Side-chain changes in a nanobody modelled against a DUF2442 domain-containing protein

The target is a DUF2442 domain-containing protein from Comamonadaceae, and the sequence used may represent only one domain of it. Its site is formed by helices and loops, with a small contribution from strands, and mixes aromatic and charged side chains. The binder is a 125-residue nanobody. All structures and outcomes here are computed, with effects on binding inferred from predicted complexes and never measured.

Target sequence: MTETRPLLPRVTKVKTLDNFELLLEFKDGAVKSFDVKPYLEFPAFQRLKVGGMFAKAHVSHGTVVWDDMLDLAPETLYLKGVAHAGLPPMNQT

Starting nanobody: QVQLVESGGGLVQAGGSLRLACIASGRTFDIIGMAWFRQAPGKEREFVAAIPEVARSPYYGESVKGRFTISRDNAKNTVYLQMNRLKPEDTAVYFCAAYVKTEYYYGSSGREEFWGQGTQVTVSS

In silico complex, binder last:
Amino acid sequence: MTETRPLLPRVTKVKTLDNFELLLEFKDGAVKSFDVKPYLEFPAFQRLKVGGMFAKAHVSHGTVVWDDMLDLAPETLYLKGVAHAGLPPMNQT
Amino acid sequence: QVQLVESGGGLVQAGGSLRLACIASGRTFDIIGMAWFRQAPGKEREFVAAIPEVARSPYYGESVKGRFTISRDNAKNTVYLQMNRLKPEDTAVYFCAAYVKTEYYYGSSGREEFWGQGTQVTVSS
């Protein structure tokens, strides 16, 4: 008996938000935000903090890319992204 | 709360290979990256390799590039370090680290670090 998960959707659109967050649209129509701040302390990501580099995010090959040397795993964006609709503000019960 | 258990250390001849594993348990969904560090007697802890969950590719310390490979299994709860062409200078205790997002806890770094107890690797000449 085999049950396989569907292939995870790829990113089709990205918009940079304030505070190192990304707004993402996926091939299945899902819209999610993703917080990049916790990753900025890894050496490969530190240059995102400088010179407006973060705002240069764009989609290439189904994921978010800044340049040839820095791109994201699209599975992580989909699995760890926060769905846009239906989330309450943090200060509500 | 994340617990890490390393395995795969031991004694090996120079030129040989070992594969370390680090199994994470607890609140593993919040892990944003895992890494290997090592510490030889009398030396400072040295970065070996890391694989941030969001990164397409891992990265390595200069002394191990081309010889060591970090990888993650599909479950993302286990990270491996394949160590090839081992040298006596690779002798050290190897520590696994996991990093957890702390958005809800107002941490100074925005992340929290968890460490395993270490596994000894000894490379004989």

Residues are numbered sequentially along each chain, without an antibody numbering scheme. Each round makes one change to the incumbent, the best design so far.

The first round tests E53D in CDR2, where the glutamate rests on target T76, makes a backbone hydrogen bond with it and forms a salt bridge with target K80. The change seems to help predicted binding, and it is carried forward. Aspartate keeps these interactions, lies against target Y39 and K80, and adds a hydrogen bond to Y39, while binder F47 meets target P43. The shorter side chain probably places its carboxylate where it can serve both tyrosine and lysine.

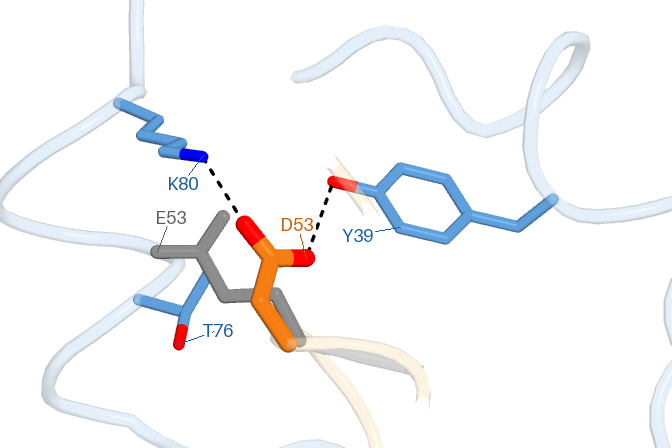
E53D beside target Y39, T76 and K80, with the old side chain gray, the new one orange and target residues blue. Dashes in these pictures mark polar contacts in a single prediction; the description keeps to bonds found in a majority of the models.

D53P replaces this aspartate, with its links to target Y39, T76 and K80. The modelled complex is likely far looser than with the incumbent. No reliable binding arrangement emerges. Proline has neither a charge nor a backbone amide hydrogen, and it restricts the loop, any of which could matter.

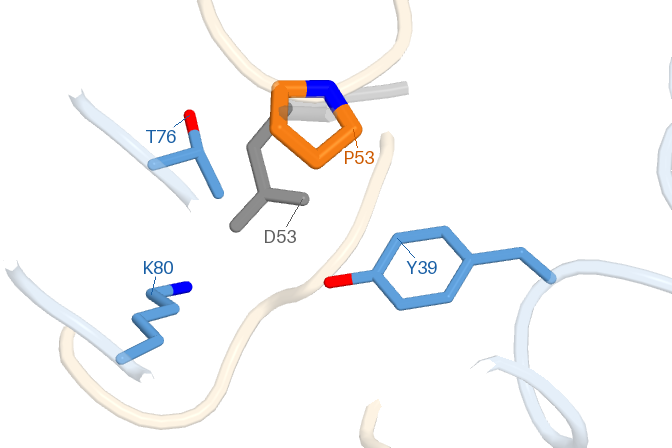
D53P overlaid on the earlier pose, with target Y39, T76 and K80.

A55G alters a CDR2 alanine that leans on target F45. In silico, affinity declines steeply relative to the incumbent. The model cannot place the variant with confidence, perhaps because glycine both removes a nonpolar methyl group and loosens the loop.

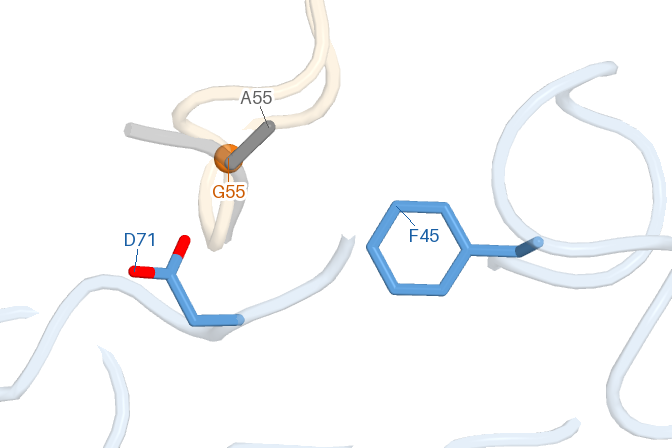
A55G with target F45 and D71.

D53Q returns to the aspartate that bonds with target Y39, T76 and K80. The model expects binding to fall sharply, and finds no dependable pose. Glutamine is about the size of the original glutamate but neutral, which suggests that the negative charge matters.

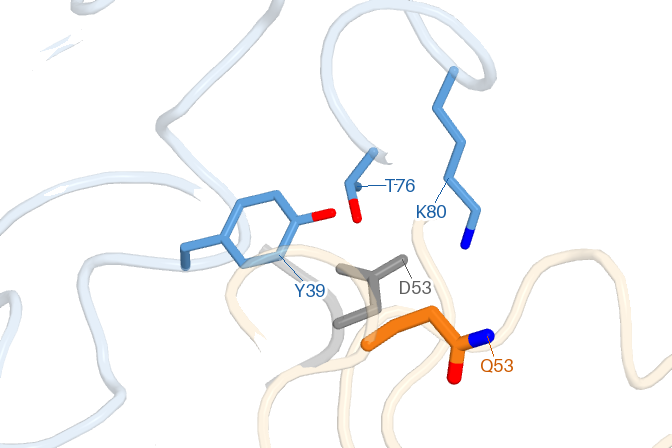
D53Q superimposed on the earlier pose, with target Y39, T76 and K80.

P52I changes the neighbouring CDR2 proline, which touches target F42. The predicted binding call is a large gain, and P52I joins E53D in the incumbent. Isoleucine nestles against target Y39, F42 and F45, and binder I32 now reaches F42 too. Binder F47 and A50 lose their contacts with target P43 and F42, and D53 no longer lies against K80, though the salt bridge remains. The branched hydrocarbon plausibly fills this aromatic patch more completely than proline does.

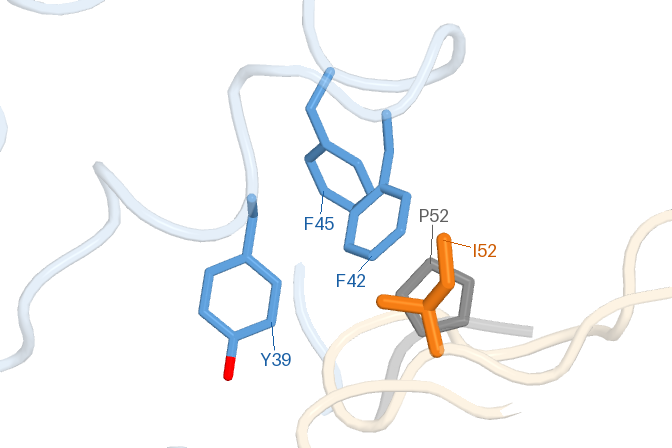
P52I among target Y39, F42 and F45.

K101L concerns a CDR3 lysine resting on target P38. The change seems to hurt predicted binding badly. Leucine still touches P38, while binder A55 gains contact with target F45 and binder R56 slips off target A73. These small shifts do not explain the loss, though the lysine's charge or reach may matter.

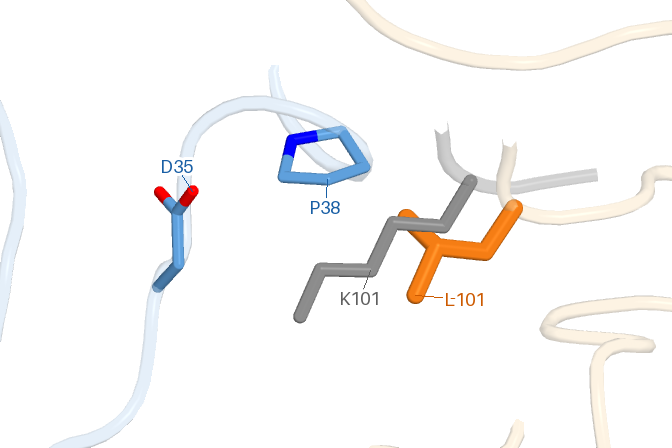
K101L with target D35 and P38.

R56Y replaces a CDR2 arginine that forms a salt bridge with target D71 and lies against target A73. The computed complex is likely much looser than with the incumbent. No convincing pose is found, consistent with an uncharged ring being a poor substitute for arginine opposite an aspartate.

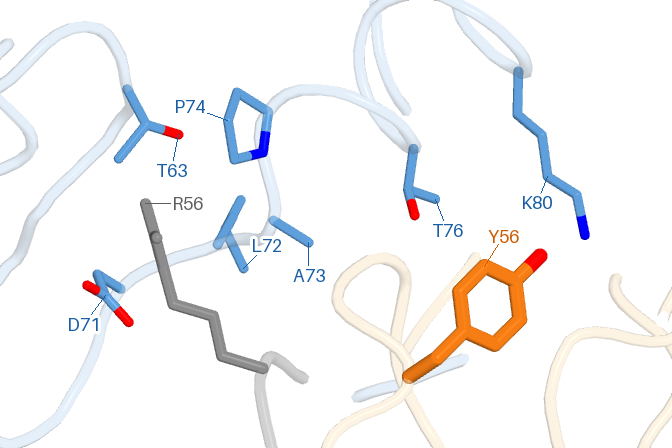
R56Y laid onto the earlier pose, with target residues including D71 and A73.

F29N lies in CDR1, where the phenylalanine makes a backbone hydrogen bond with target K80. In silico, affinity is about level with that of the incumbent, which stays in place. Asparagine makes no lasting target contact, but binder R56 trades target A73 for closer contact and a backbone hydrogen bond with D71, and binder R111 meets target E41. Either the phenylalanine contributes little or these adjustments offset its loss.

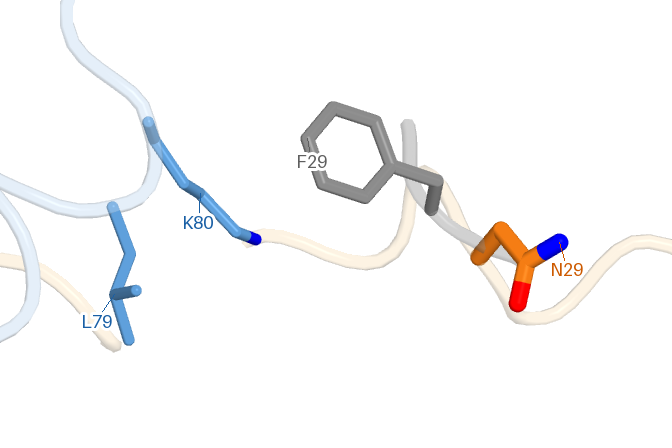
F29N near target L79 and K80.

I52F revisits the isoleucine set among target Y39, F42 and F45. The model expects binding to drop steeply, and cannot settle on a pose. A rigid ring is probably too large or the wrong shape for a space that accepts proline and favors isoleucine.

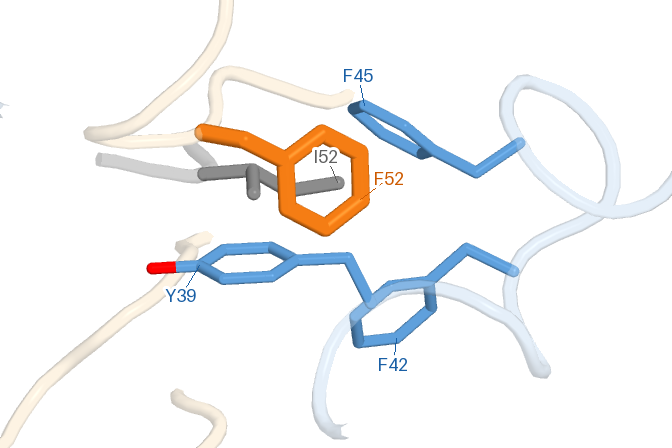
I52F with target Y39, F42 and F45.

S109Q changes a CDR3 serine that only grazes target K37 and P38. The computed binding call is a large loss. Glutamine grazes the same residues, and binder R56 loses contact with target A73. The contacts offer no clear explanation.

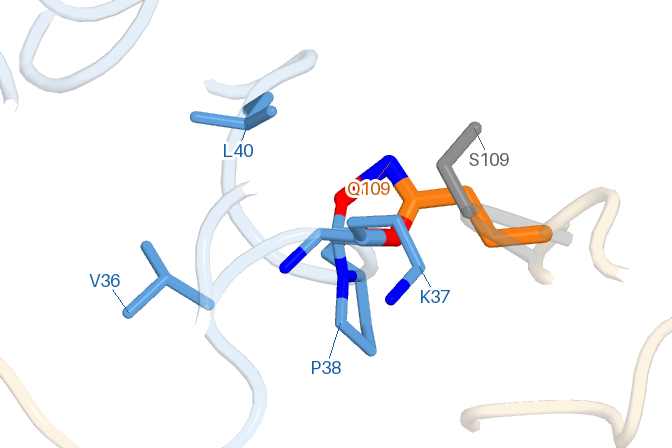
S109Q near target V36, K37, P38 and L40.

Y99F removes the hydroxyl from a CDR3 tyrosine that lies against target F42. The change seems to hurt predicted binding. Phenylalanine keeps the F42 contact, so the hydroxyl may have a role that the target contacts do not reveal, such as supporting the binder's own loop.

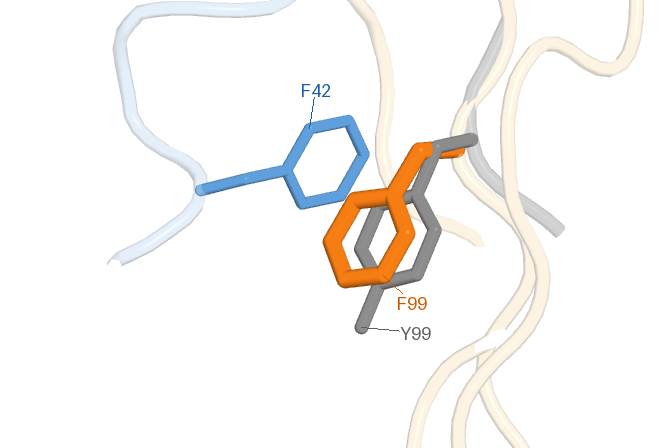
Y99F beside target F42.

R56T again replaces the arginine that pairs with target D71 and touches A73. The predicted complex is likely far looser than with the incumbent, and has no trustworthy pose. Small threonine fares as badly as bulky tyrosine, which points to a need for arginine's charge and reach.

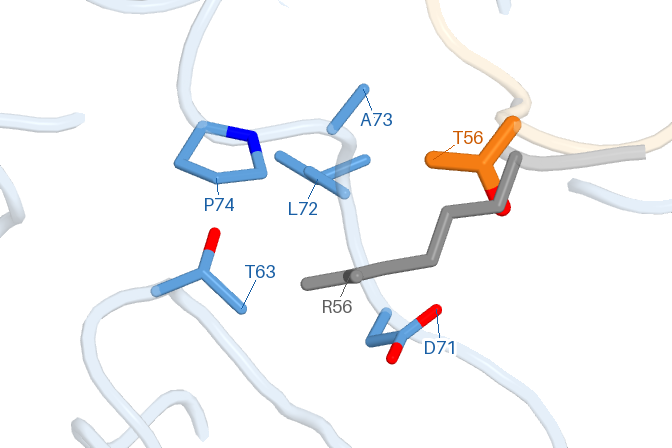
R56T overlaid on the earlier pose, with target residues including D71 and A73.

I32Y alters a CDR1 isoleucine in contact with target P38, Y39 and F42. In silico, affinity falls well below that of the incumbent. The variant cannot be placed reliably, perhaps because tyrosine crowds a surface already shared with binder I52.

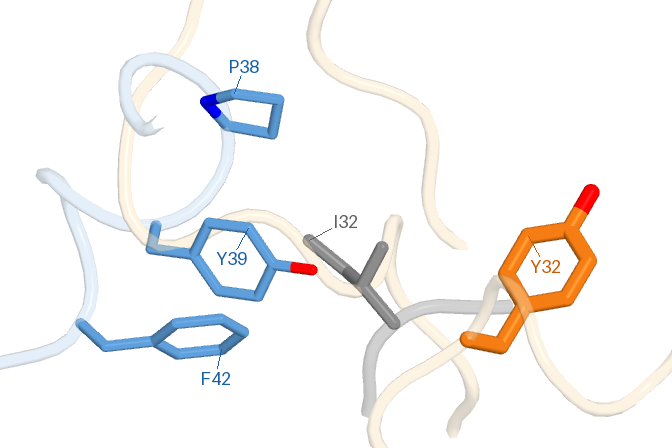
I32Y superimposed on the earlier pose, with target P38, Y39 and F42.

E103R reverses the charge of a CDR3 glutamate that has no persistent target contact. The model expects binding to fall sharply. Arginine makes no lasting contact either, but the nanobody shifts on the target. An indirect effect on loop shape or electrostatics is possible, though the contacts cannot establish it.

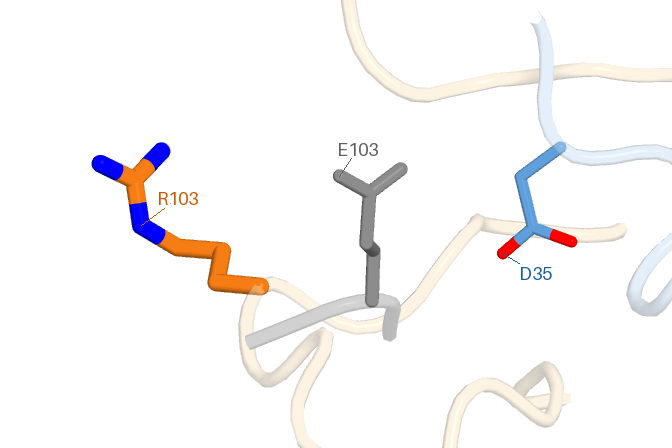
E103R with target D35.

D53V puts a nonpolar side chain in place of the aspartate bonded to target Y39, T76 and K80. The predicted binding call is a loss. Valine keeps the side-chain contact and backbone hydrogen bond with T76 but gives up Y39 and the salt bridge, and binder I31 loses its backbone bond to K80. Binder A55 meets target F45, and R56 moves from target A73 closer to D71. These gains apparently cannot replace the carboxylate.

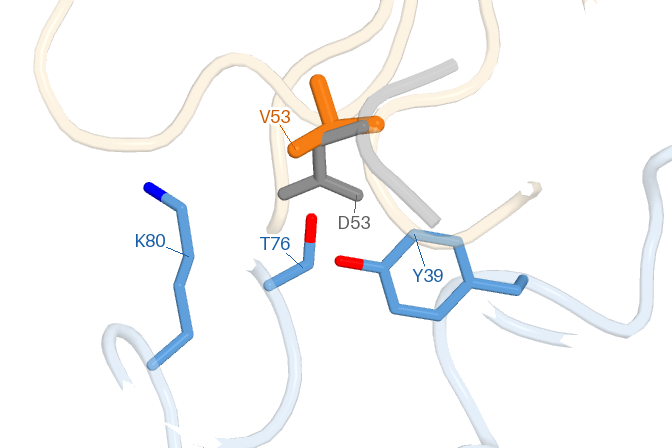
D53V with target Y39, T76 and K80.

D53S offers a small hydroxyl group in place of the same aspartate and its bonds to target Y39, T76 and K80. The change seems to hurt predicted binding severely. Serine retains only the backbone hydrogen bond with T76, and the surrounding contacts shift as they do with valine. Its larger loss may reflect giving up the side-chain contact with T76 as well as the charge.

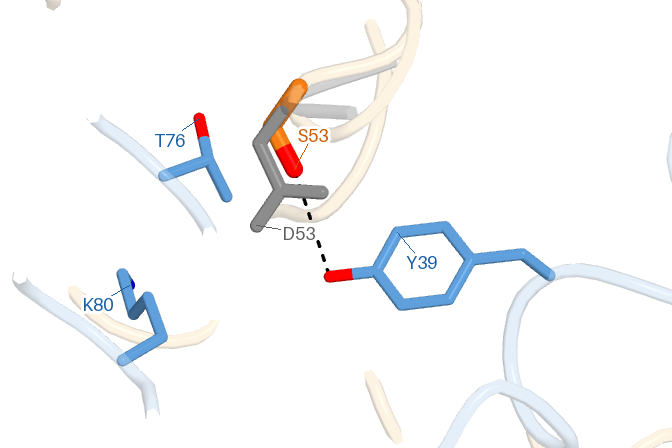
D53S with target Y39, T76 and K80.

The best design overall is P52I/E53D. Its predicted binding is far better than that of the starting nanobody, although the modelled interface is only moderately confident.

Final nanobody: QVQLVESGGGLVQAGGSLRLACIASGRTFDIIGMAWFRQAPGKEREFVAAIIDVARSPYYGESVKGRFTISRDNAKNTVYLQMNRLKPEDTAVYFCAAYVKTEYYYGSSGREEFWGQGTQVTVSS

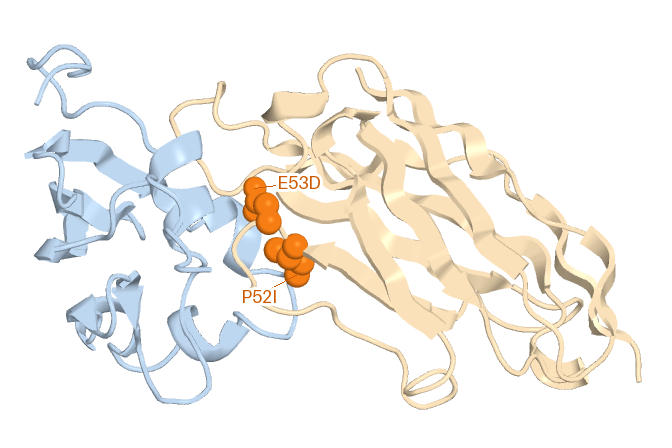
The final complex, with the target pale blue, the binder pale orange and the side chains that differ from the start as orange spheres.

Against this target, the predictions favor an interface centred on CDR2, with aliphatic side chains on the aromatic patch and complementary charges beside it. Binder I52 and I32 cover target Y39 and F42, with I52 also reaching F45. Binder V54, never varied, contacts target F34, Y39, F45, L72 and T76 and pairs with the backbone of A73. Position 53 does best with a short acidic side chain that engages target Y39 and K80, and position 56 with arginine facing target D71. The models also prefer to keep binder A55, Y99, K101, E103 and S109, often for reasons the contacts leave unclear, whereas position 29 tolerates asparagine. They disfavor aromatic rings at 32 and 52, neutral replacements at 53 and 56, and glycine at 55.